# Changes to a minibinder against GroES

Target, a eukaryotic GroES protein: MAKRLLPLLNRVLIEKIVPPTKTNSGILLPEKSSKLNSGKVIAVGPGARDREGKIIPISVKEGDIVLLPEYGGNEVKLGEKQFYLFRDEDLLGTLHE

Starting binder, 84 residues: DKLVREDIEDAYYLEKEYLNFMLKFVKKGEKKKIKKYHKEEIKMIKIHIKIYKENPKFKKVVKVLKKVAKKNKKIYKIALKLLA

Here is the predicted structure of the unmutated complex.
Amino acid sequence: MAKRLLPLLNRVLIEKIVPPTKTNSGILLPEKSSKLNSGKVIAVGPGARDREGKIIPISVKEGDIVLLPEYGGNEVKLGEKQFYLFRDEDLLGTLHE
Amino acid sequence: DKLVREDIEDAYYLEKEYLNFMLKFVKKGEKKKIKKYHKEEIKMIKIHIKIYKENPKFKKVVKVLKKVAKKNKKIYKIALKLLA
């Protein structure tokens, strides 16, 4: 695909998971009640080098669902979709189940 | 575009990082590490160029990566001569 993305270093491209704004009853949920941020890993960089110059591969992979910090990350817009660039060390964890 | 800007900044960081490690390896006489680091670096840069050159949006990123690769090759030759 000509629109494939590949971050450099230890950066990870994330598509943020938008929480629902309405319940089944149609009541709007306030954004504050959804404190935990999560996202889908779209692309991973090759990794950063350690102090000895050795590449440390990124521990997450494409398709993983990760927990994101409340702050940080650089917002990027590609067409009408919004993505975020995070460093792998800033991801809070991987969701399993 | 923030993504293009971030990639350009990371490309220049690769150049700075390359120089710093080559200086460290030369001082310690670590010729094998120089060769391994260079081989890995050129491979990563070539892969990124191949992926991005088909997309006009990333034309600047490709230009910077080509410039970084050329400068790193010059540094590589100097580093090997210093340890010859």

The site on the target includes an N-terminal loop from Lys3 to Leu9, a patch running from Pro46 through Arg49 to Ile55, and strand residues Arg11, Asn74 to Leu78 and Leu85. The binder meets it with helix 1, helix 2 and the loop that follows.

All structures and shifts in binding described here are predictions, not measurements. Each mutant changes only the binder and is compared with the parent sequence, the best design up to that point.

## Lys2 to Arg, Phe21 to Glu and Ile51 to Met

In helix 1, Lys2 grazes target Asn74 to Val76, and Phe21 rests on target Arg51 and Gly53. Ile51, in helix 2, lies against target Arg4 and Leu6. The mutant is far inferior by the score. It has no reliable pose; losing the aromatic ring may matter, but the three effects cannot be separated.

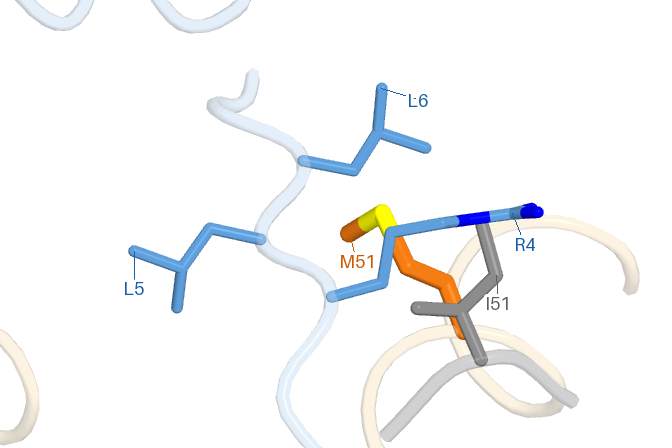
Ile51 to Met, overlaid on the parent pose near target Arg4, Leu5 and Leu6, with the old side chain gray, the new one orange and target residues blue. These views use one predicted model apiece and draw its polar contacts as dashes; a bond that most other predictions lack is treated as absent in the text.

## Glu6 to Lys

Glu6, in helix 1, forms a salt bridge with target Arg11, hydrogen-bonds to target Asn74 and touches target Leu85. By the score, lysine is far inferior. The complex cannot be placed with confidence, plausibly because a positive charge now faces the arginine.

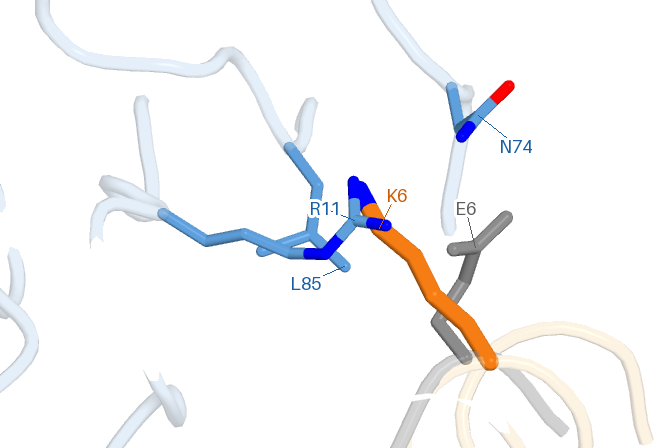
Glu6 to Lys, overlaid on the parent pose, with target Arg11, Asn74 and Leu85.

## Phe25 to Lys

Phe25, in helix 1, only brushes target Glu52. This mutant proves far inferior by the score. No dependable pose emerges, and so faint a contact does not explain the loss. The ring may support the binder's own fold.

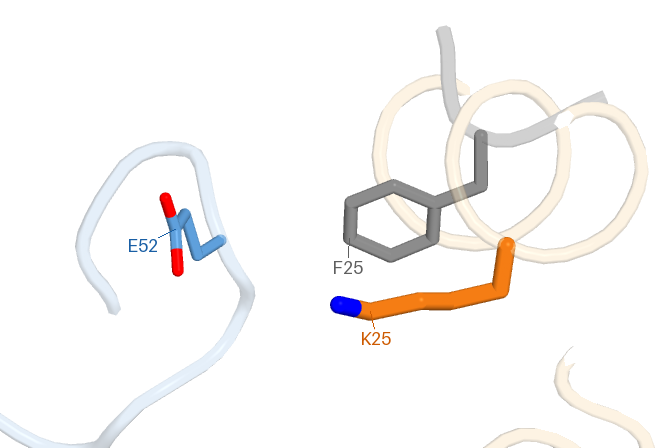
Phe25 to Lys, with target Glu52.

## Glu41 to Tyr

From helix 2, Glu41 makes a salt bridge with target Arg49. The score rates tyrosine far inferior. Its binding mode is uncertain, and a bulky neutral ring is probably a poor substitute for the charge pair.

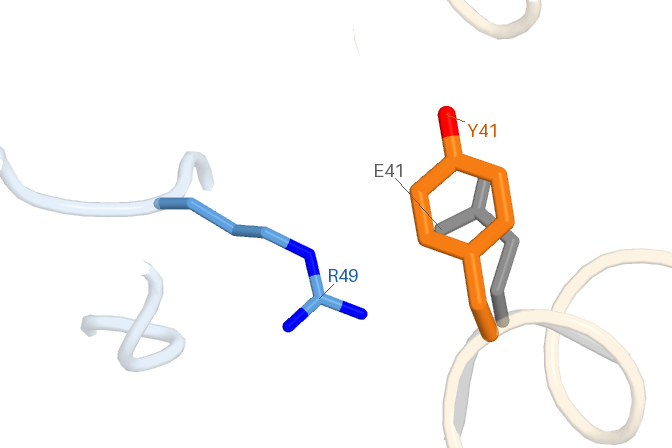
Glu41 to Tyr, overlaid on the parent pose, with target Arg49.

## Glu6 to Met

This change also replaces the helix 1 glutamate that contacts target Arg11, Asn74 and Leu85. The mutant is far superior by the score and becomes the parent sequence.

Met6 packs against target Asn74 and Leu85, and binder Lys2 settles onto Asn74 too. The salt bridge is gone, as is a hydrogen bond from binder His48 to the target Pro7 backbone. A flexible, nonpolar chain seems to suit this partly hydrophobic spot better than either charge tried, perhaps because it costs less to shield from water.

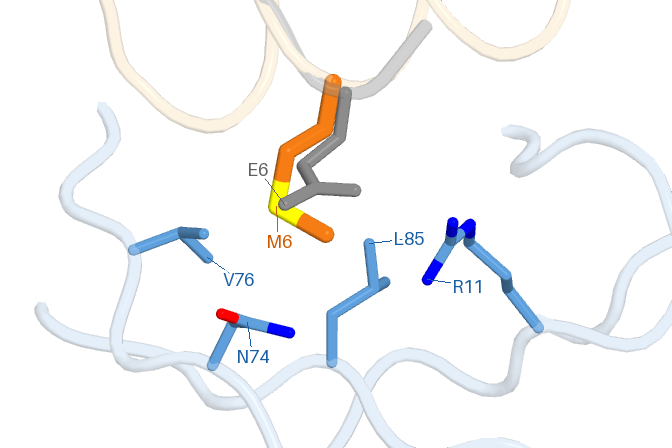
Glu6 to Met, with target Arg11, Asn74, Val76 and Leu85.

## Glu17 to Asp

Glu17, in helix 1, lies against target Arg49. Aspartate is far inferior by the score. The prediction finds no convincing pose. The charge is the same, so shorter reach or aspartate's weaker preference for helices may be responsible.

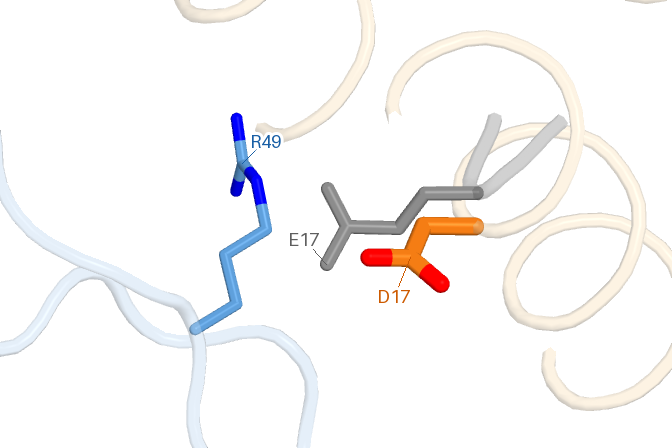
Glu17 to Asp, with target Arg49.

## Asp10 to Asn

Asp10, in helix 1, touches target Leu8 and Leu9 and forms a salt bridge with target Arg11. By the score, the amide is far inferior. The pose is no longer dependable. Since size hardly changes, the likely cause is losing the acid that still pairs with Arg11.

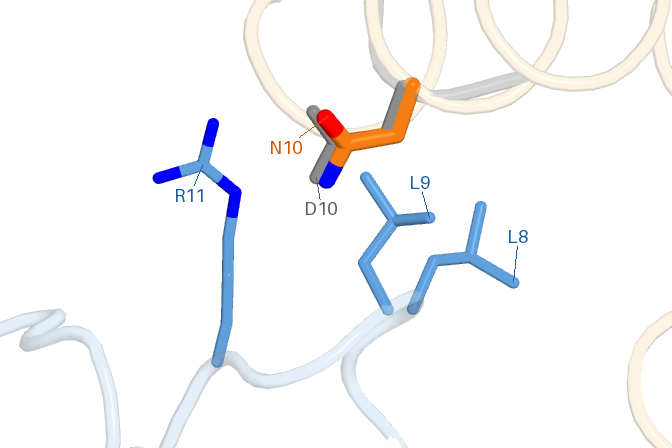
Asp10 to Asn, overlaid on the parent pose, with target Leu8, Leu9 and Arg11.

## Ala11 to Arg

Ala11, in helix 1, makes only glancing contact with target Leu8. The mutant comes out far inferior by the score. It lacks a trustworthy pose, possibly because a long, charged side chain fits badly beside the target's leucines.

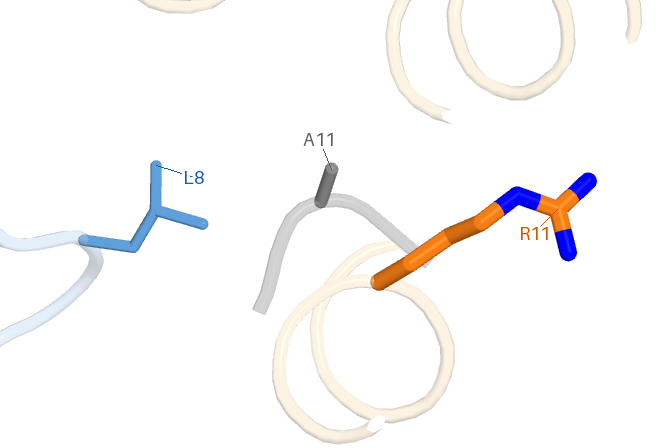
Ala11 to Arg, with target Leu8.

## Asn55 to Pro

Asn55, in the loop after helix 2, just reaches target Lys3. Proline here is far inferior by the score. No pose is well supported. The old contact explains little, though proline's rigid backbone could distort the loop.

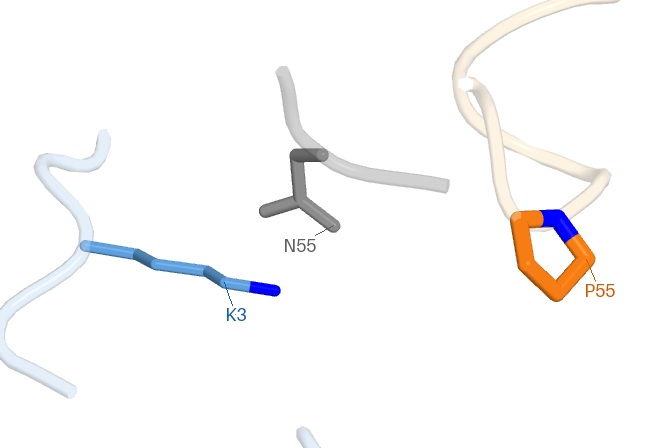
Asn55 to Pro, overlaid on the parent pose, with target Lys3.

## Glu41 to Gln

An amide of similar size replaces the helix 2 acid that pairs with target Arg49. The score marks this mutant as far inferior. As with tyrosine, its placement is unreliable, which suggests that the charge matters and shape alone is not enough.

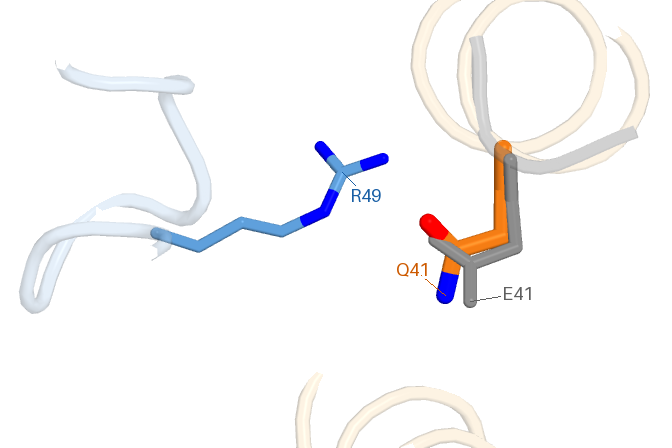
Glu41 to Gln, overlaid on the parent pose, with target Arg49.

## Asp7 to Leu, Leu14 to Ile and Asn55 to Phe

In helix 1, Asp7 skims target Leu6 to Leu8, and Leu14 packs against target Leu8 and Leu9. Loop residue Asn55 grazes target Lys3. The combination is superior by the score, and all three changes enter the parent sequence.

Leu7 now rests on target Leu8, Ile14 keeps target Leu9, and Phe55 reaches target Leu5 and Leu78. Binder His48 trades a hydrogen bond to the target Leu6 backbone for one to Pro7, and binder Lys57 bonds to the target Lys77 backbone. Binder Met6 leaves target Leu85. Covering more leucine surface is a plausible benefit, but no single change can take the credit.

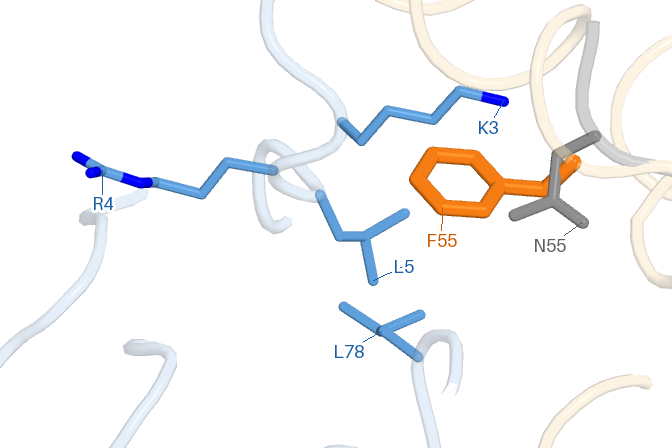
Asn55 to Phe, with the old binder overlaid on the new pose, beside target Lys3, Arg4, Leu5 and Leu78.

## Phe25 to Leu, Lys33 to Met and Tyr52 to Asp

Phe25, in helix 1, now packs against target Glu52, which also forms a salt bridge with Lys33 of helix 2. Further along that helix, Tyr52 touches target Leu5 and hydrogen-bonds to the target Leu6 backbone. Together the changes are far inferior by the score. The pose is unresolved. Removing two rings and a charge pair while putting an acid near leucines offers several possible causes.

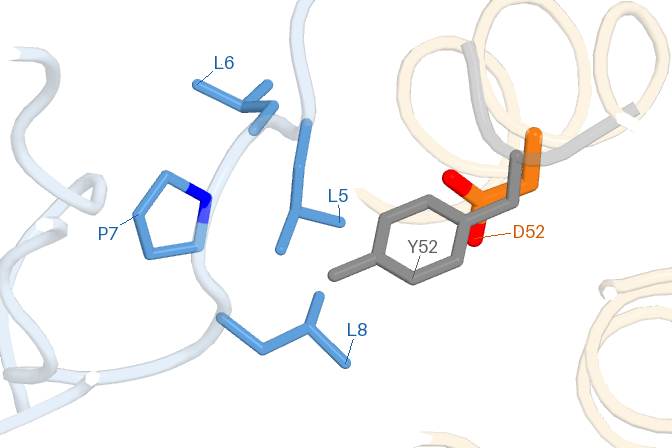
Tyr52 to Asp, with target Leu5, Leu6, Pro7 and Leu8.

## Lys24 to Glu, His48 to Tyr and Glu54 to Lys

Lys24, in helix 1, hydrogen-bonds to the target Arg51 backbone. In helix 2, His48 packs against target Leu6, Leu8 and Pro46 and bonds to the Pro7 backbone, while Glu54 brushes target Lys3. By the score, this mutant is inferior.

Tyr48 keeps the packing but bonds to the target Leu9 backbone instead. Glu24 hardly reaches target Arg51, Lys54 has no consistent contact, and binder Glu40 leaves target Ile55. Either charge reversal could contribute, so the tyrosine cannot be judged alone.

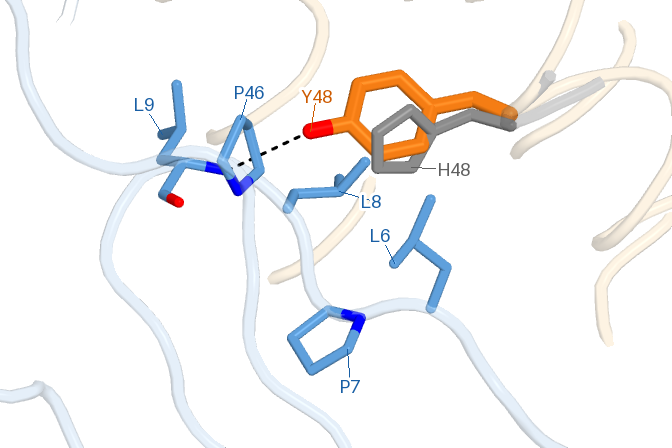
His48 to Tyr, with target Leu6 to Leu9 and Pro46.

## Met6 to Tyr

Met6, in helix 1, currently lies against target Arg11 and Asn74. Tyrosine turns out far inferior by the score. It keeps only the Asn74 contact, although binder Glu54 and Phe55 gain contacts with target Lys3 and Arg4, respectively. The rigid ring probably cannot adapt to this spot as methionine does.

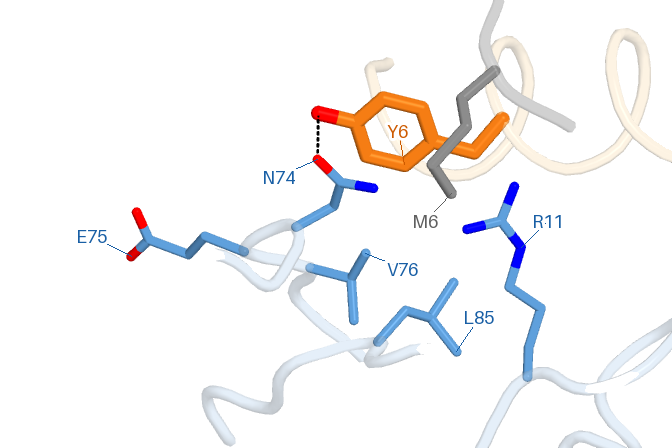
Met6 to Tyr, with target Arg11, Asn74 to Val76 and Leu85.

## Phe25 to Trp

The helix 1 ring resting on target Glu52 is enlarged. The mutant is about level by the score, and the parent sequence stays.

Trp25 packs against target Gly53. Binder Glu54 gains a salt bridge with target Lys3, while binder Lys33 loses its bridge to target Glu52 and binder Glu40 leaves target Ile55. These shifts may cancel. Given the lysine result, the position seems to prefer an aromatic ring.

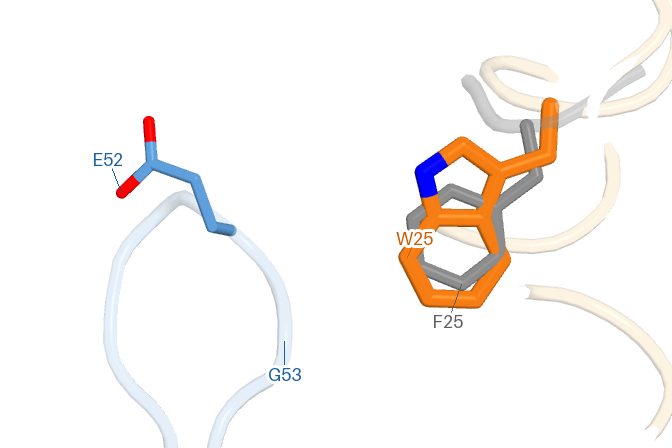
Phe25 to Trp, with target Glu52 and Gly53.

## Ile51 to Asn

Ile51, in helix 2, packs against target Leu6. Asparagine is superior by the score and is carried into the parent sequence.

Asn51 hydrogen-bonds to the backbone of target Arg4 and Leu6 while packing against Leu5 and Leu6. Binder Phe55 also gains contact with target Arg4. An extended loop exposes polar backbone groups, and a short amide can probably satisfy them in a way that a nonpolar side chain cannot.

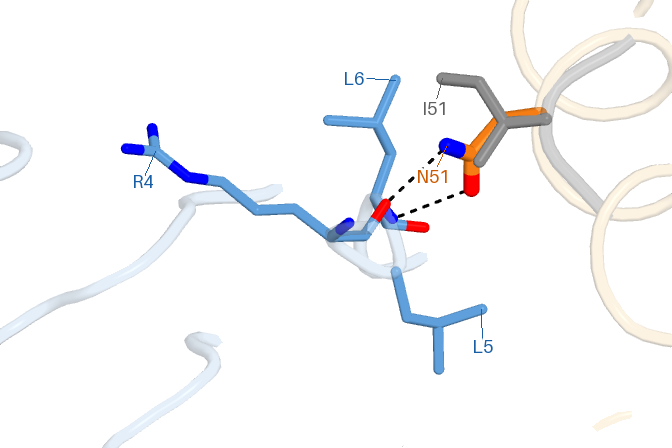
Ile51 to Asn, with target Arg4, Leu5 and Leu6.

## Glu41 to Pro

This change replaces the helix 2 glutamate salt-bridged to target Arg49. The score places the mutant as inferior.

Pro41 scarcely contacts the arginine, and binder Met44 loses target Ile55. Binder Glu17 forms a bridge to Arg49, which may soften the loss. Missing charge is the likely problem common to all three replacements at 41, and proline may also strain the helix.

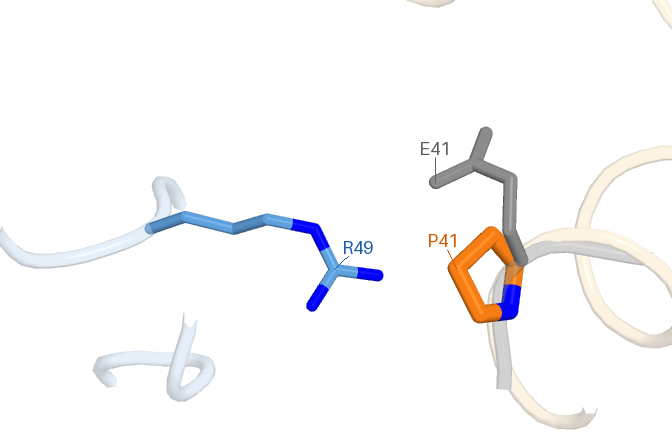
Glu41 to Pro, with target Arg49.

## Lys57 to Gln

Lys57, in the loop, hydrogen-bonds to the target Lys77 backbone. By the score the two sequences are roughly equal, so lysine stays. Gln57 makes the same bond, and binder Tyr52 picks up target Leu8. The contact apparently needs no positive charge.

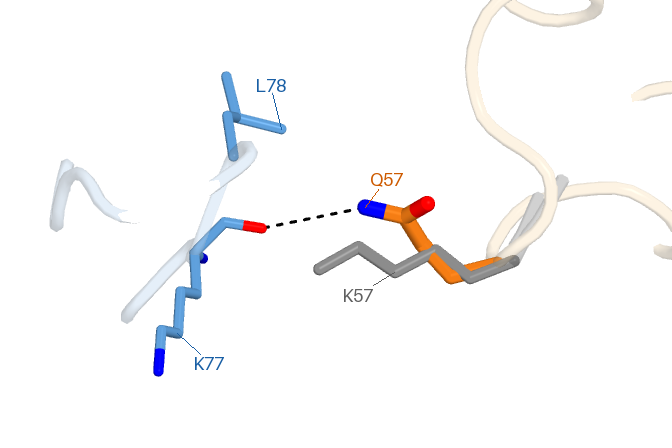
Lys57 to Gln, with target Lys77 and Leu78.

## Ile14 to Arg, Tyr37 to Arg and Ile47 to Thr

Ile14, in helix 1, rests on target Leu9. In helix 2, Tyr37 hydrogen-bonds to target Arg49 and packs against it and Gly53, while Ile47 grazes target Leu6. This mutant is far inferior by the score.

Arg14 makes no lasting contact, Arg37 brings a like charge close to target Arg49, and Thr47 remains marginal. Binder Phe21, Lys33 and Met44 lose contacts with target Arg51, Glu52 and Ile55, respectively. Repulsion and lost packing are both plausible causes, though neither is isolated.

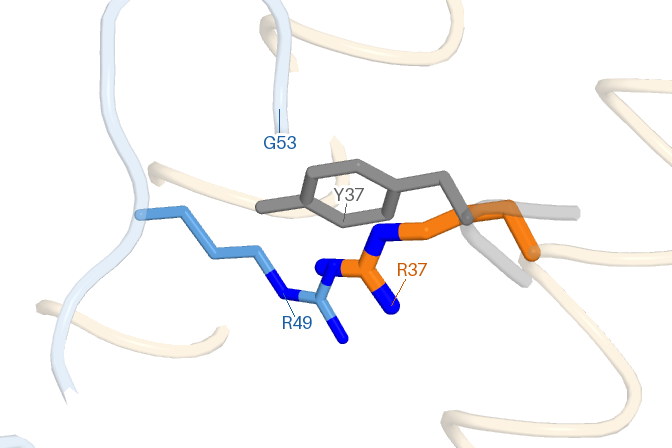
Tyr37 to Arg, with target Arg49 and Gly53.

## The resulting design

The best design carries Glu6 to Met, Asp7 to Leu, Leu14 to Ile, Ile51 to Asn and Asn55 to Phe. It is far superior to the starting binder by the score, and its interface is predicted with confidence.

Final sequence: DKLVRMLIEDAYYIEKEYLNFMLKFVKKGEKKKIKKYHKEEIKMIKIHIKNYKEFPKFKKVVKVLKKVAKKNKKIYKIALKLLA

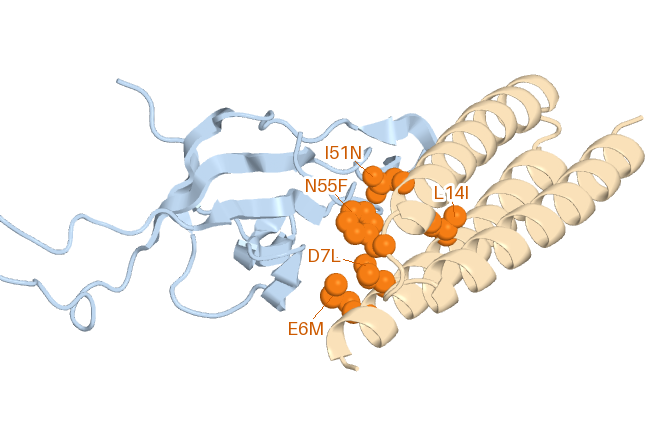
The whole final complex, with the target pale blue, the binder pale orange and side chains that differ from the start as orange spheres.

## What this target wants from a binder

The predictions favor acids facing the target's arginines: binder Asp10 at Arg11, and binder Glu40 and Glu41 at Arg49, with Glu17 and Tyr37 alongside. At binder position 6 they prefer flexible, nonpolar methionine to a charge or a tyrosine ring.

Along the target's N-terminal loop, they favor covering the leucines while bonding to the backbone. Binder Tyr13, Ile14, Phe55 and Phe58 supply packing, while His48, Asn51 and Tyr52 do both jobs, with the short amide at 51 supported by a single change. Around target Arg51 to Gly53, the preferred design keeps binder Phe21, Lys24, Lys33 and an aromatic ring at 25.

The predictions weigh against neutralizing binder Asp10 or Glu41, shortening Glu17, adding positive charge near the target's arginines or leucines, and placing proline at 41 or 55. Even faint contacts, such as binder Ala11, are not necessarily free to vary.